# Mutations in a minibinder against a DinB superfamily protein

The target is a DinB superfamily protein from Bacteroidota.

Target sequence: MKRPQAEEFPLFYKGYVDTVSDDVLSELEHQIDSFTALLKNIPQEKASFAYAEGKWTIKELAGHVIDTERIMSYRALRIARNDTTPLPGFDENNYVSNAHFEDRSLESLADEFAALRKANMYLIRSFNEAETDRSGVSNEKPISVRALIFIMAGHVNHHSAILKQRYL

Starting binder sequence: MKLPLTPAQKERYAAILEIIAEHGIAGDSFYSEADRLAREYLAAGPFDGDAFLTRFEALVERYKDQ

Backbone model:
């Protein structure tokens, strides 16, 4: 799968796309093990830690990664199926505040991510080049299926880096 | 949306955009809040570019390293 061109995604996703290798499918599959292991190796006493006021806890950050995986794969599915309906944005902060991620263990959240990404790998591997080239409208901006796939990988890379740099 | 910025304000705005790119600030919430903020200032009589940019910098800071 070739890399998305700059016009295939909103500028603010460039930071995610740039973290992703050219072999995005291998990176997506590797993240099943690497992100799961990252979460499961966090001591339980840190699971509700936030590094500053107004920042997510580790559980909330993990839950946000899971929610975003669902939203991005849903967008990729609809656009790849040639559904031309404009797709709404979502309020990530409102999702976290209503999700009750603090009631979950990090192990449970890690297992959910692994299962979700495994299922999404079937969908992503099923796309041909015409489908990955296809663009739609999401949160009022054009985006390609290819860009969404790279953003799914890059989003995990971004939050993994934040966990290591600011929380751990 | 075109913002009525002076040349000095355009330089400040460009510097903020570089921070957004460097820190990977993204997501639907950030975009929607940035757009709402710009619309608020465009709607409020004469456009106060310095006040807008101060608020925009604060918004960027809230999302930085999130």
């Amino acid at each position: 799968m070739k890399r998305p061109q700059a016009e295939e995604f909103p500028l603010f996703y460039k930071g995610y796309v740039d973290t992703v290798s050219d072999d995005v499918l291998s990176e997506l599959e590797h993240q099943i093990d690497s992100f799961t292991a990252l979460l499961k190796n966090i001591p339980q006493e840190k699971a509700s830690f936030a590094y500053a006021e107004g920042k997510w806890t580790i559980k909330e950050l993990a839950g946000h990664v899971i929610d975003t995986e669902r939203i991005m794969s849903y967008r990729a599915l609809r656009i790849a199926r040639n559904d031309t309906t404009p797709l709404p944005g979502f309020d990530e902060n409102n999702y976290v505040s209503n999700a009750h991620f603090e009631d979950r263990s990090l192990e449970s959240l890690a297992d959910e991510f692994a299962a979700l990404r495994k299922a999404n790998m079937y969908l992503i591997r099923s796309f041909n080049e015409a489908e990955t080239d296809r663009s739609g409208v999401s949160n009022e901006k054009p985006i390609s299926v290819r860009a969404l796939i790279f953003i799914m990988a890059g989003h995990v890379n971004h939050h993994s880096a934040i966990l290591k740099q600011r929380y751990l | 949306m075109k913002l009525p910025l002076t040349p000095a304000q355009k330089e400040r705005y460009a510097a903020i955009l570089e921070i957004i790119a460097e820190h990977g600030i993204a997501g639907d919430s950030f975009y929607s809040e940035a757009d709402r903020l710009a619309r608020e200032y465009l709607a409020a009589g004469p456009f106060d570019g310095d006040a807008f940019l101060t608020r925009f910098e604060a918004l960027v800071e809230r999302y930085k390293d999130q």

Every structure described here, and every gain, loss or lack of change in binding, is computed rather than measured.

## Trial 1: Q66Y

The binder's last residue, Q66, rests against target W56 and hydrogen-bonds to target N93, while its backbone bonds to target H158. What happens when it becomes tyrosine?

Predicted binding stays about the same. Y66 still lies against W56 but gives up the hydrogen bonds, and contacts shift elsewhere, with binder L17 now meeting target L11 and F12. The lost bonds may be dispensable, or the shifts may compensate. The starting binder remains the parent sequence, the best design so far and the basis for the next mutation.

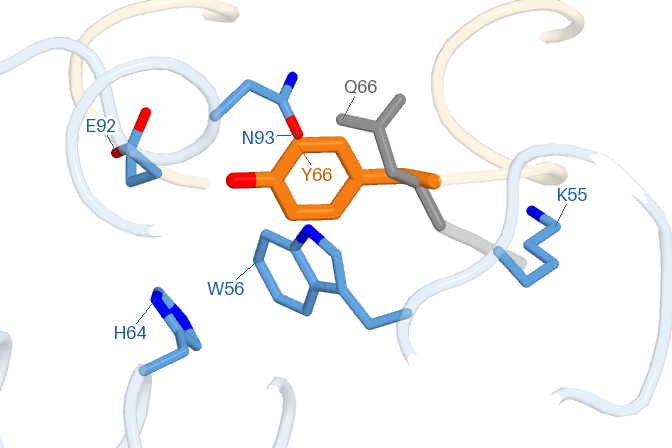
Q66Y with the old binder laid onto the new pose, showing the old side chain in gray, the new one in orange, and target K55, W56, H64, E92 and N93 in blue. Only one of the repeated predictions is pictured each time, with dashes for its possible hydrogen bonds; a bond that most other predictions lack is treated as absent in the text.

## Trial 2: I25Y

Binder I25, in the loop between helices 1 and 2, only grazes target F12. What does a larger, aromatic tyrosine do here?

It makes little difference to predicted binding, and the parent sequence keeps I25. Y25 merely brushes target F12 and Y16. Nearby, the backbones of binder G24 and A26 gain hydrogen bonds to target H158 and Y16, respectively, but A26 stops packing against target Y13 and Y16. The loop seems to trade contacts without a net benefit.

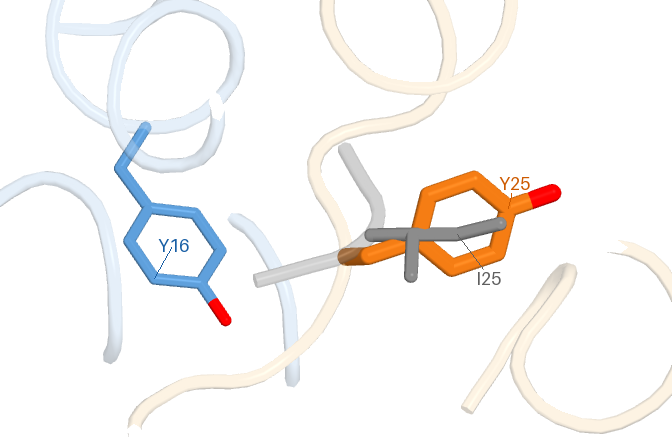
I25Y beside target Y16.

## Trial 3: Q66D

Binder Q66, which touches target W56, N93 and H158, now becomes aspartate. How does a short, acidic side chain fare at the end of the chain?

Predicted binding is weaker, so Q66 stays. The variant has no reliably modelled placement on the target, leaving its contacts unknown. One possibility is that glutamine and tyrosine both offer a neutral surface to W56, whereas aspartate has less reach and a charge that is costly to shield from water.

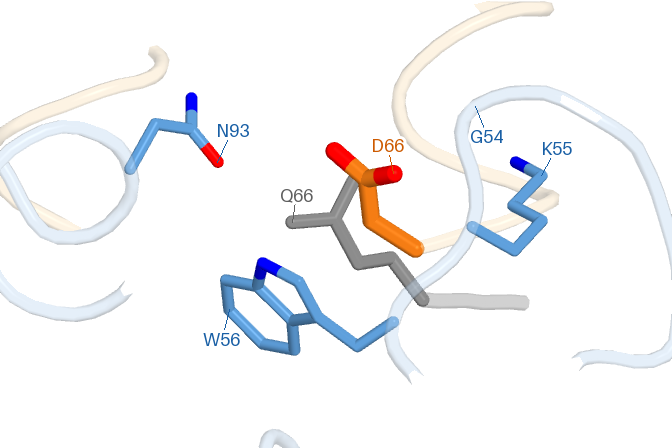
The Q66D variant laid onto the earlier design's pose, with target G54, K55, W56 and N93.

## Trial 4: D28F

In helix 2, binder D28 forms a salt bridge with target R75 and nestles against target G89, F90 and N139. It hydrogen-bonds to N139 and the F90 backbone, and its own backbone bonds to target E92, whose like charge lies close. What follows from substituting phenylalanine?

The result is far weaker predicted binding, and the mutation is dropped. No dependable bound arrangement emerges. Phenylalanine can neither pair with arginine nor accept those side-chain hydrogen bonds, and its bulk probably fits this polar site poorly.

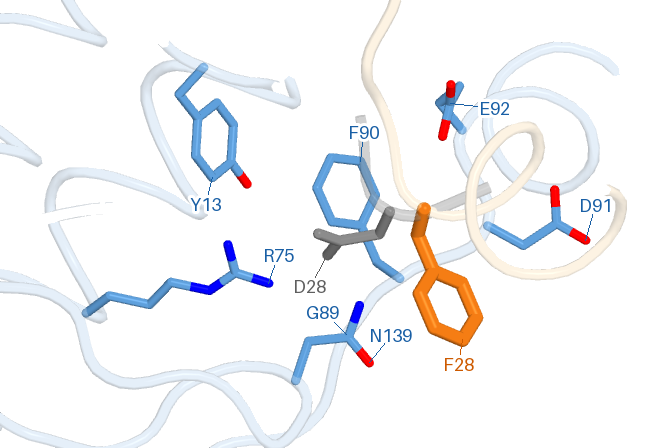
D28F among target Y13, R75, G89, F90, D91, E92 and N139.

## Trial 5: Y31I

Further along helix 2, binder Y31 leans on target F12 and K141. How does the smaller, branched isoleucine compare?

Predicted binding is stronger, and Y31I enters the parent sequence. I31 keeps those partners and adds target P10 and Y13. Among other shifts, binder S32 gains a hydrogen bond to target N139, and binder A34 meets F12 as binder A26 leaves it. A compact hydrophobic side chain may let the helix settle more snugly against this largely nonpolar patch.

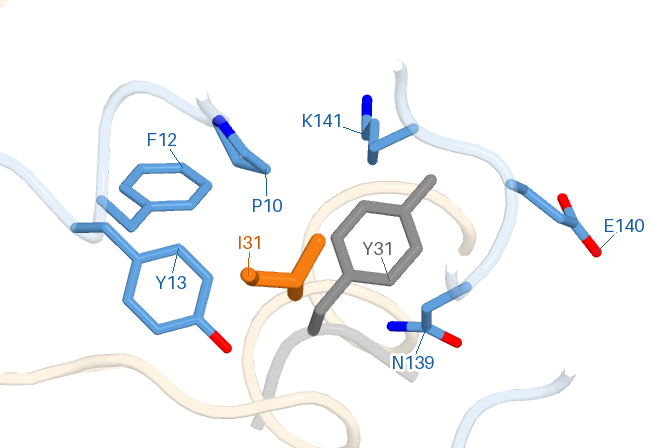
Y31I with target P10, F12, Y13, N139, E140 and K141.

## Trial 6: D35N

Binder D35, a turn further along helix 2, makes a salt bridge with target K141. What is the effect of asparagine, similar in shape but uncharged?

The mutation weakens predicted binding and is not kept. N35 has only a glancing contact with K141. Although a few contacts appear elsewhere, binder I31 loses its packing with target P10 and K141, and binder A34 parts from target F12. The charge pair likely helps hold this stretch of helix in place.

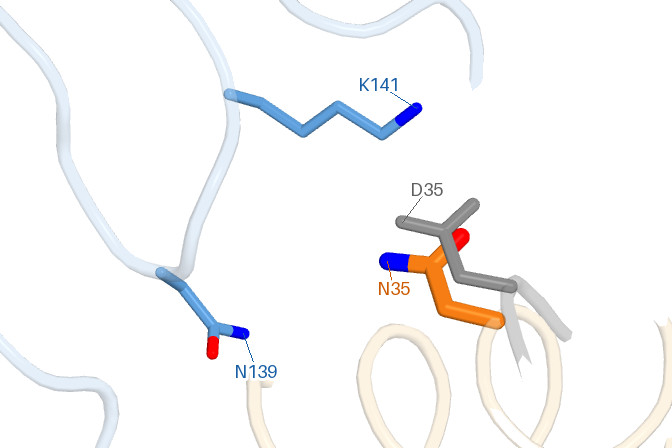
D35N near target N139 and K141.

## Trial 7: R39N

Binder R39 sits later in helix 2 and has no lasting contact with the target. Does exchanging it for a short, neutral asparagine matter?

Binding is predicted to be much the same, and the parent sequence stands. N39 also makes no consistent contact. Binder A26 picks up packing with target F12, and binder D65 with target R166, but these distant additions apparently count for little.

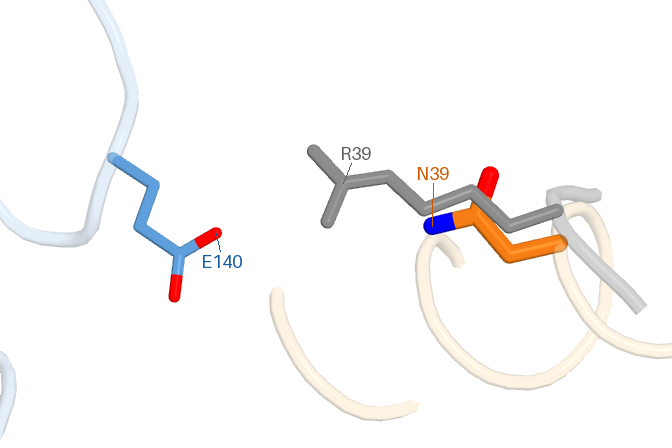
R39N with target E140.

## Trial 8: R39E

The same unengaged binder residue, R39, becomes glutamate. What does reversing its charge do?

Predicted binding is essentially unchanged, so R39 remains. E39 finds no regular partner, and the other contacts hold. With positive, neutral and negative side chains faring alike, this position probably lies outside the working interface.

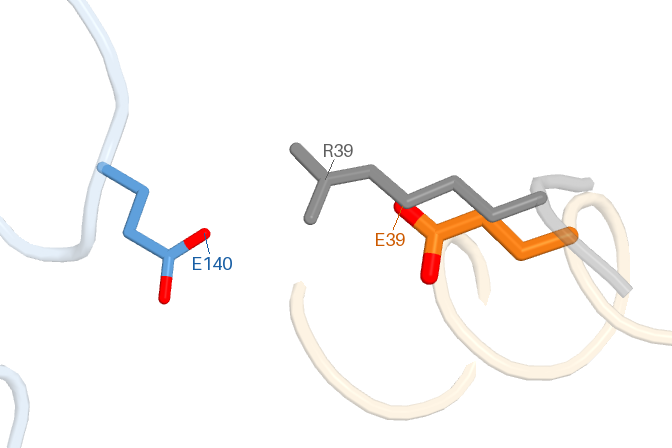
R39E with target E140.

## Trial 9: A21Y

In helix 1, binder A21 just reaches target G15. What happens when its methyl group gives way to the large side chain of tyrosine?

Stronger predicted binding follows, and A21Y joins Y31I in the parent sequence. Y21 lies against target L11 and K14. The ring appears to span a gap that alanine cannot, meeting the nonpolar leucine and perhaps the hydrocarbon stem of the lysine.

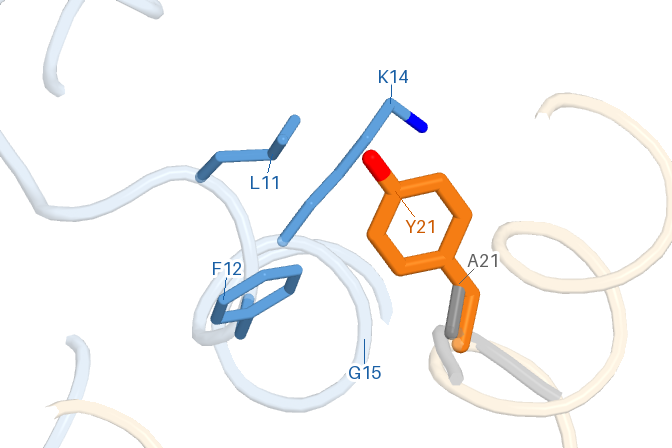
A21Y beside target L11, F12, K14 and G15.

## Trial 10: A34Y

Binder A34, in helix 2, already touches target F12. How does a much bulkier tyrosine fare in its place?

The variant is predicted to bind more strongly, so the parent sequence takes on A34Y. Y34 has the same partner, F12, while binder Y21 gains packing with F12 and a hydrogen bond to the backbone of target L11. The benefit may come from enclosing F12 more fully, from seating Y21 better, or from both.

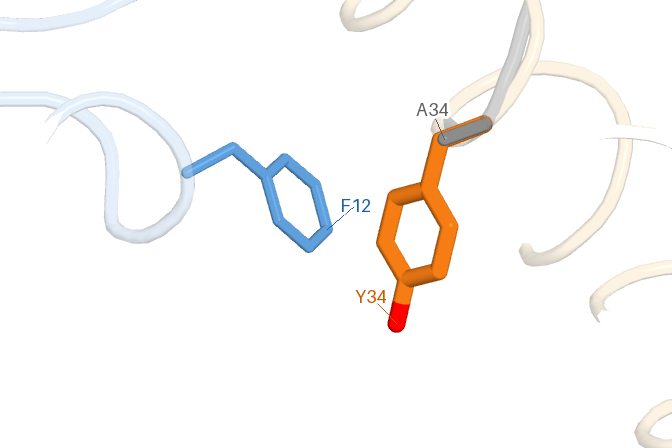
A34Y beside target F12.

## Trial 11: S32N

Binder S32, in helix 2, hydrogen-bonds to target N139. What changes with asparagine, a longer polar residue?

There is no appreciable change in predicted binding, and S32 is retained. N32 also bonds to N139, although the backbone of binder D28 loses its own bond to that residue. Either small polar side chain seems able to serve here.

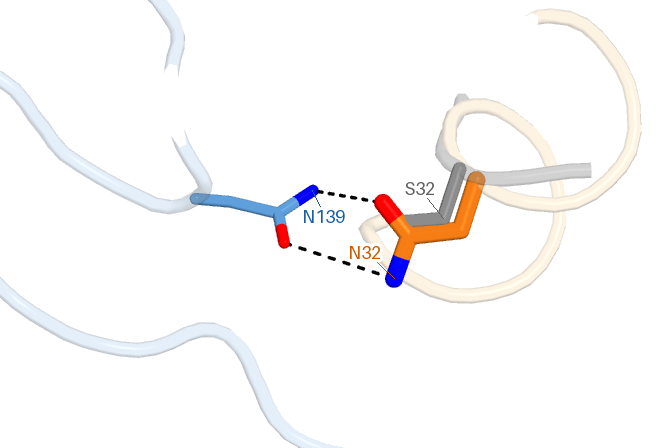
S32N next to target N139.

## Trial 12: Y34F

Binder Y34 rests against target F12 from helix 2. Does it matter if phenylalanine replaces it, removing only the hydroxyl?

Predicted binding holds level, leaving Y34 in the parent sequence. F34 contacts F12 as well. Since both aromatic residues fare alike and alanine does less well, the useful feature is probably the ring, with little contribution from the hydroxyl.

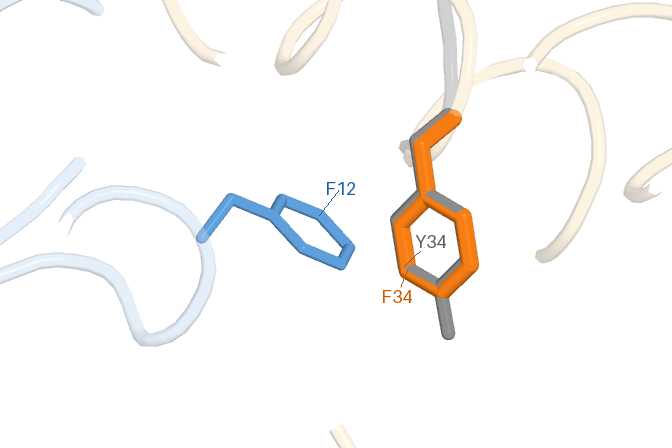
Y34F beside target F12.

## Trial 13: Y21S

From helix 1, binder Y21 now covers target L11, F12, K14 and G15 and hydrogen-bonds to the L11 backbone. What comes of serine, which has a hydroxyl but no ring?

With serine, predicted binding is weaker, so Y21 stays. S21 only skims G15, much as alanine does at this position. Both small residues fall short of tyrosine, suggesting that the site calls for reach and a broad packing surface.

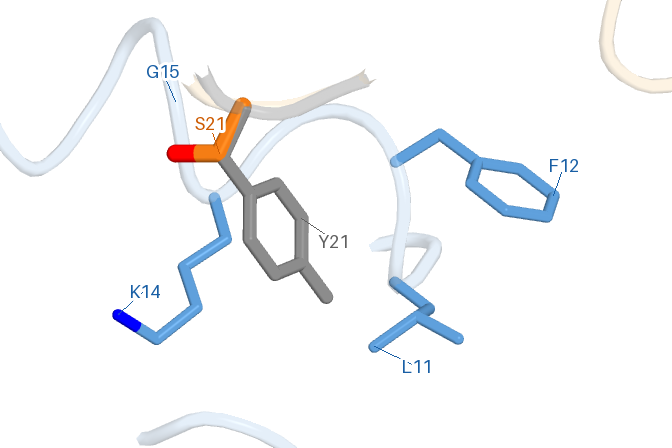
Y21S with target L11, F12, K14 and G15.

## Trial 14: I19R

Binder I19, in helix 1, makes no persistent contact with the target. What does a long, positively charged arginine do there?

The mutation leaves predicted binding about where it is and is not carried forward. R19 does not engage the target either. The position likely points away from the interface, where even a large change in chemistry has little effect.

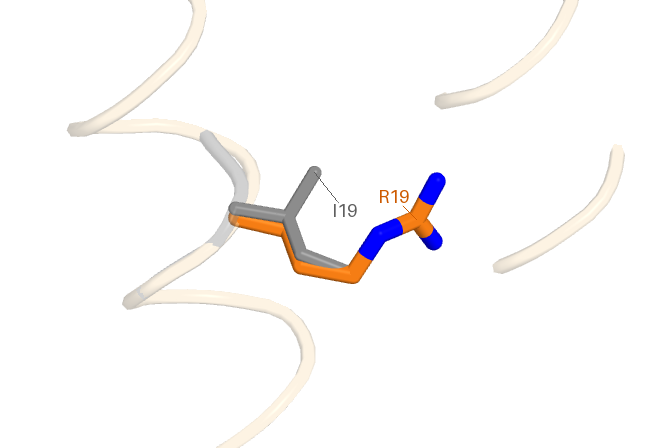
I19R, with no target residue close enough to be drawn.

## Trial 15: S29A

Near the start of helix 2, binder S29 hydrogen-bonds to target E92 through both its side chain and its backbone. What happens when alanine removes the hydroxyl?

The two versions have similar predicted binding, and the parent sequence keeps S29. A29 preserves the backbone bond to E92. The side-chain bond apparently adds little, perhaps because water can readily take its place.

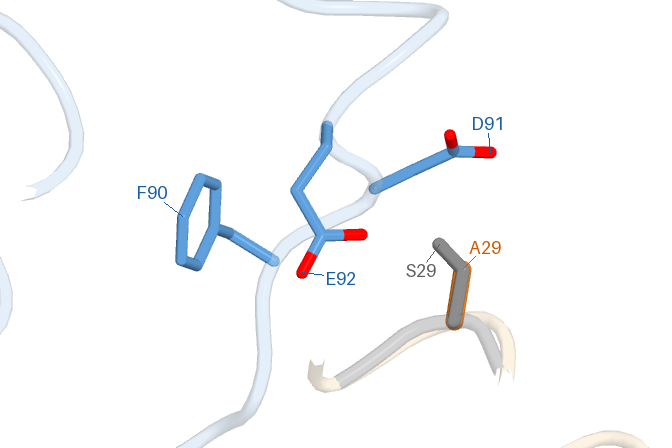
S29A near target F90, D91 and E92.

## Trial 16: D65W

Binder D65 lies in the C-terminal tail. It touches target Y51, I162 and R166 in the starting design but has no stable partner in the current parent sequence. How does tryptophan fare here?

Predicted binding is about the same, so D65 remains. W65 lies against target I162, Q165 and R166, and its backbone hydrogen-bonds to Y51. These added contacts do not explain the neutral outcome.

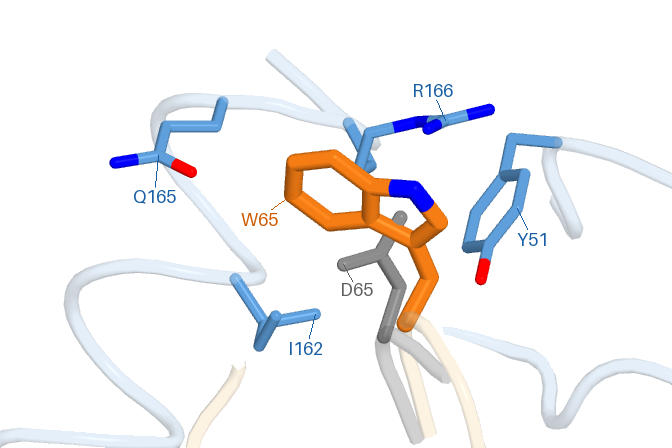
D65W with target Y51, I162, Q165 and R166.

## The design with A21Y, Y31I and A34Y

The best design overall carries A21Y, Y31I and A34Y. Its predicted binding is far stronger than that of the starting binder, and its interface is modelled with confidence.

Final binder sequence: MKLPLTPAQKERYAAILEIIYEHGIAGDSFISEYDRLAREYLAAGPFDGDAFLTRFEALVERYKDQ

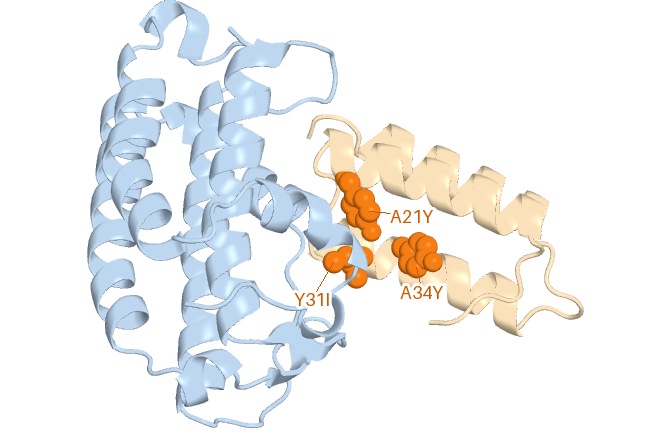
The whole final complex, with the target in pale blue, the binder in pale orange, and the side chains changed by A21Y, Y31I and A34Y as orange spheres.

## What this target wants from a binder

The predictions favor hydrophobic coverage of the target's P10 to Y16 stretch, especially F12, which binder L17, I20, Y21, F30, Y34 and F56 surround. Binder position 21 does better with tyrosine than with alanine or serine, and position 34 suits either tyrosine or phenylalanine. Size has to match the site, since position 31 prefers compact isoleucine to tyrosine.

They also favor aspartates at binder positions 28 and 35, paired with target R75 and K141, respectively. Putting a bulky nonpolar ring at 28 causes the largest drop in predicted binding, and even the conservative change to asparagine at 35 is unfavorable.

There is more freedom at binder positions 19, 25, 29, 32, 39 and 65, where the mutations tried have little predicted effect, even when contacts are added. At position 66, the predictions accept glutamine or tyrosine and argue against aspartate.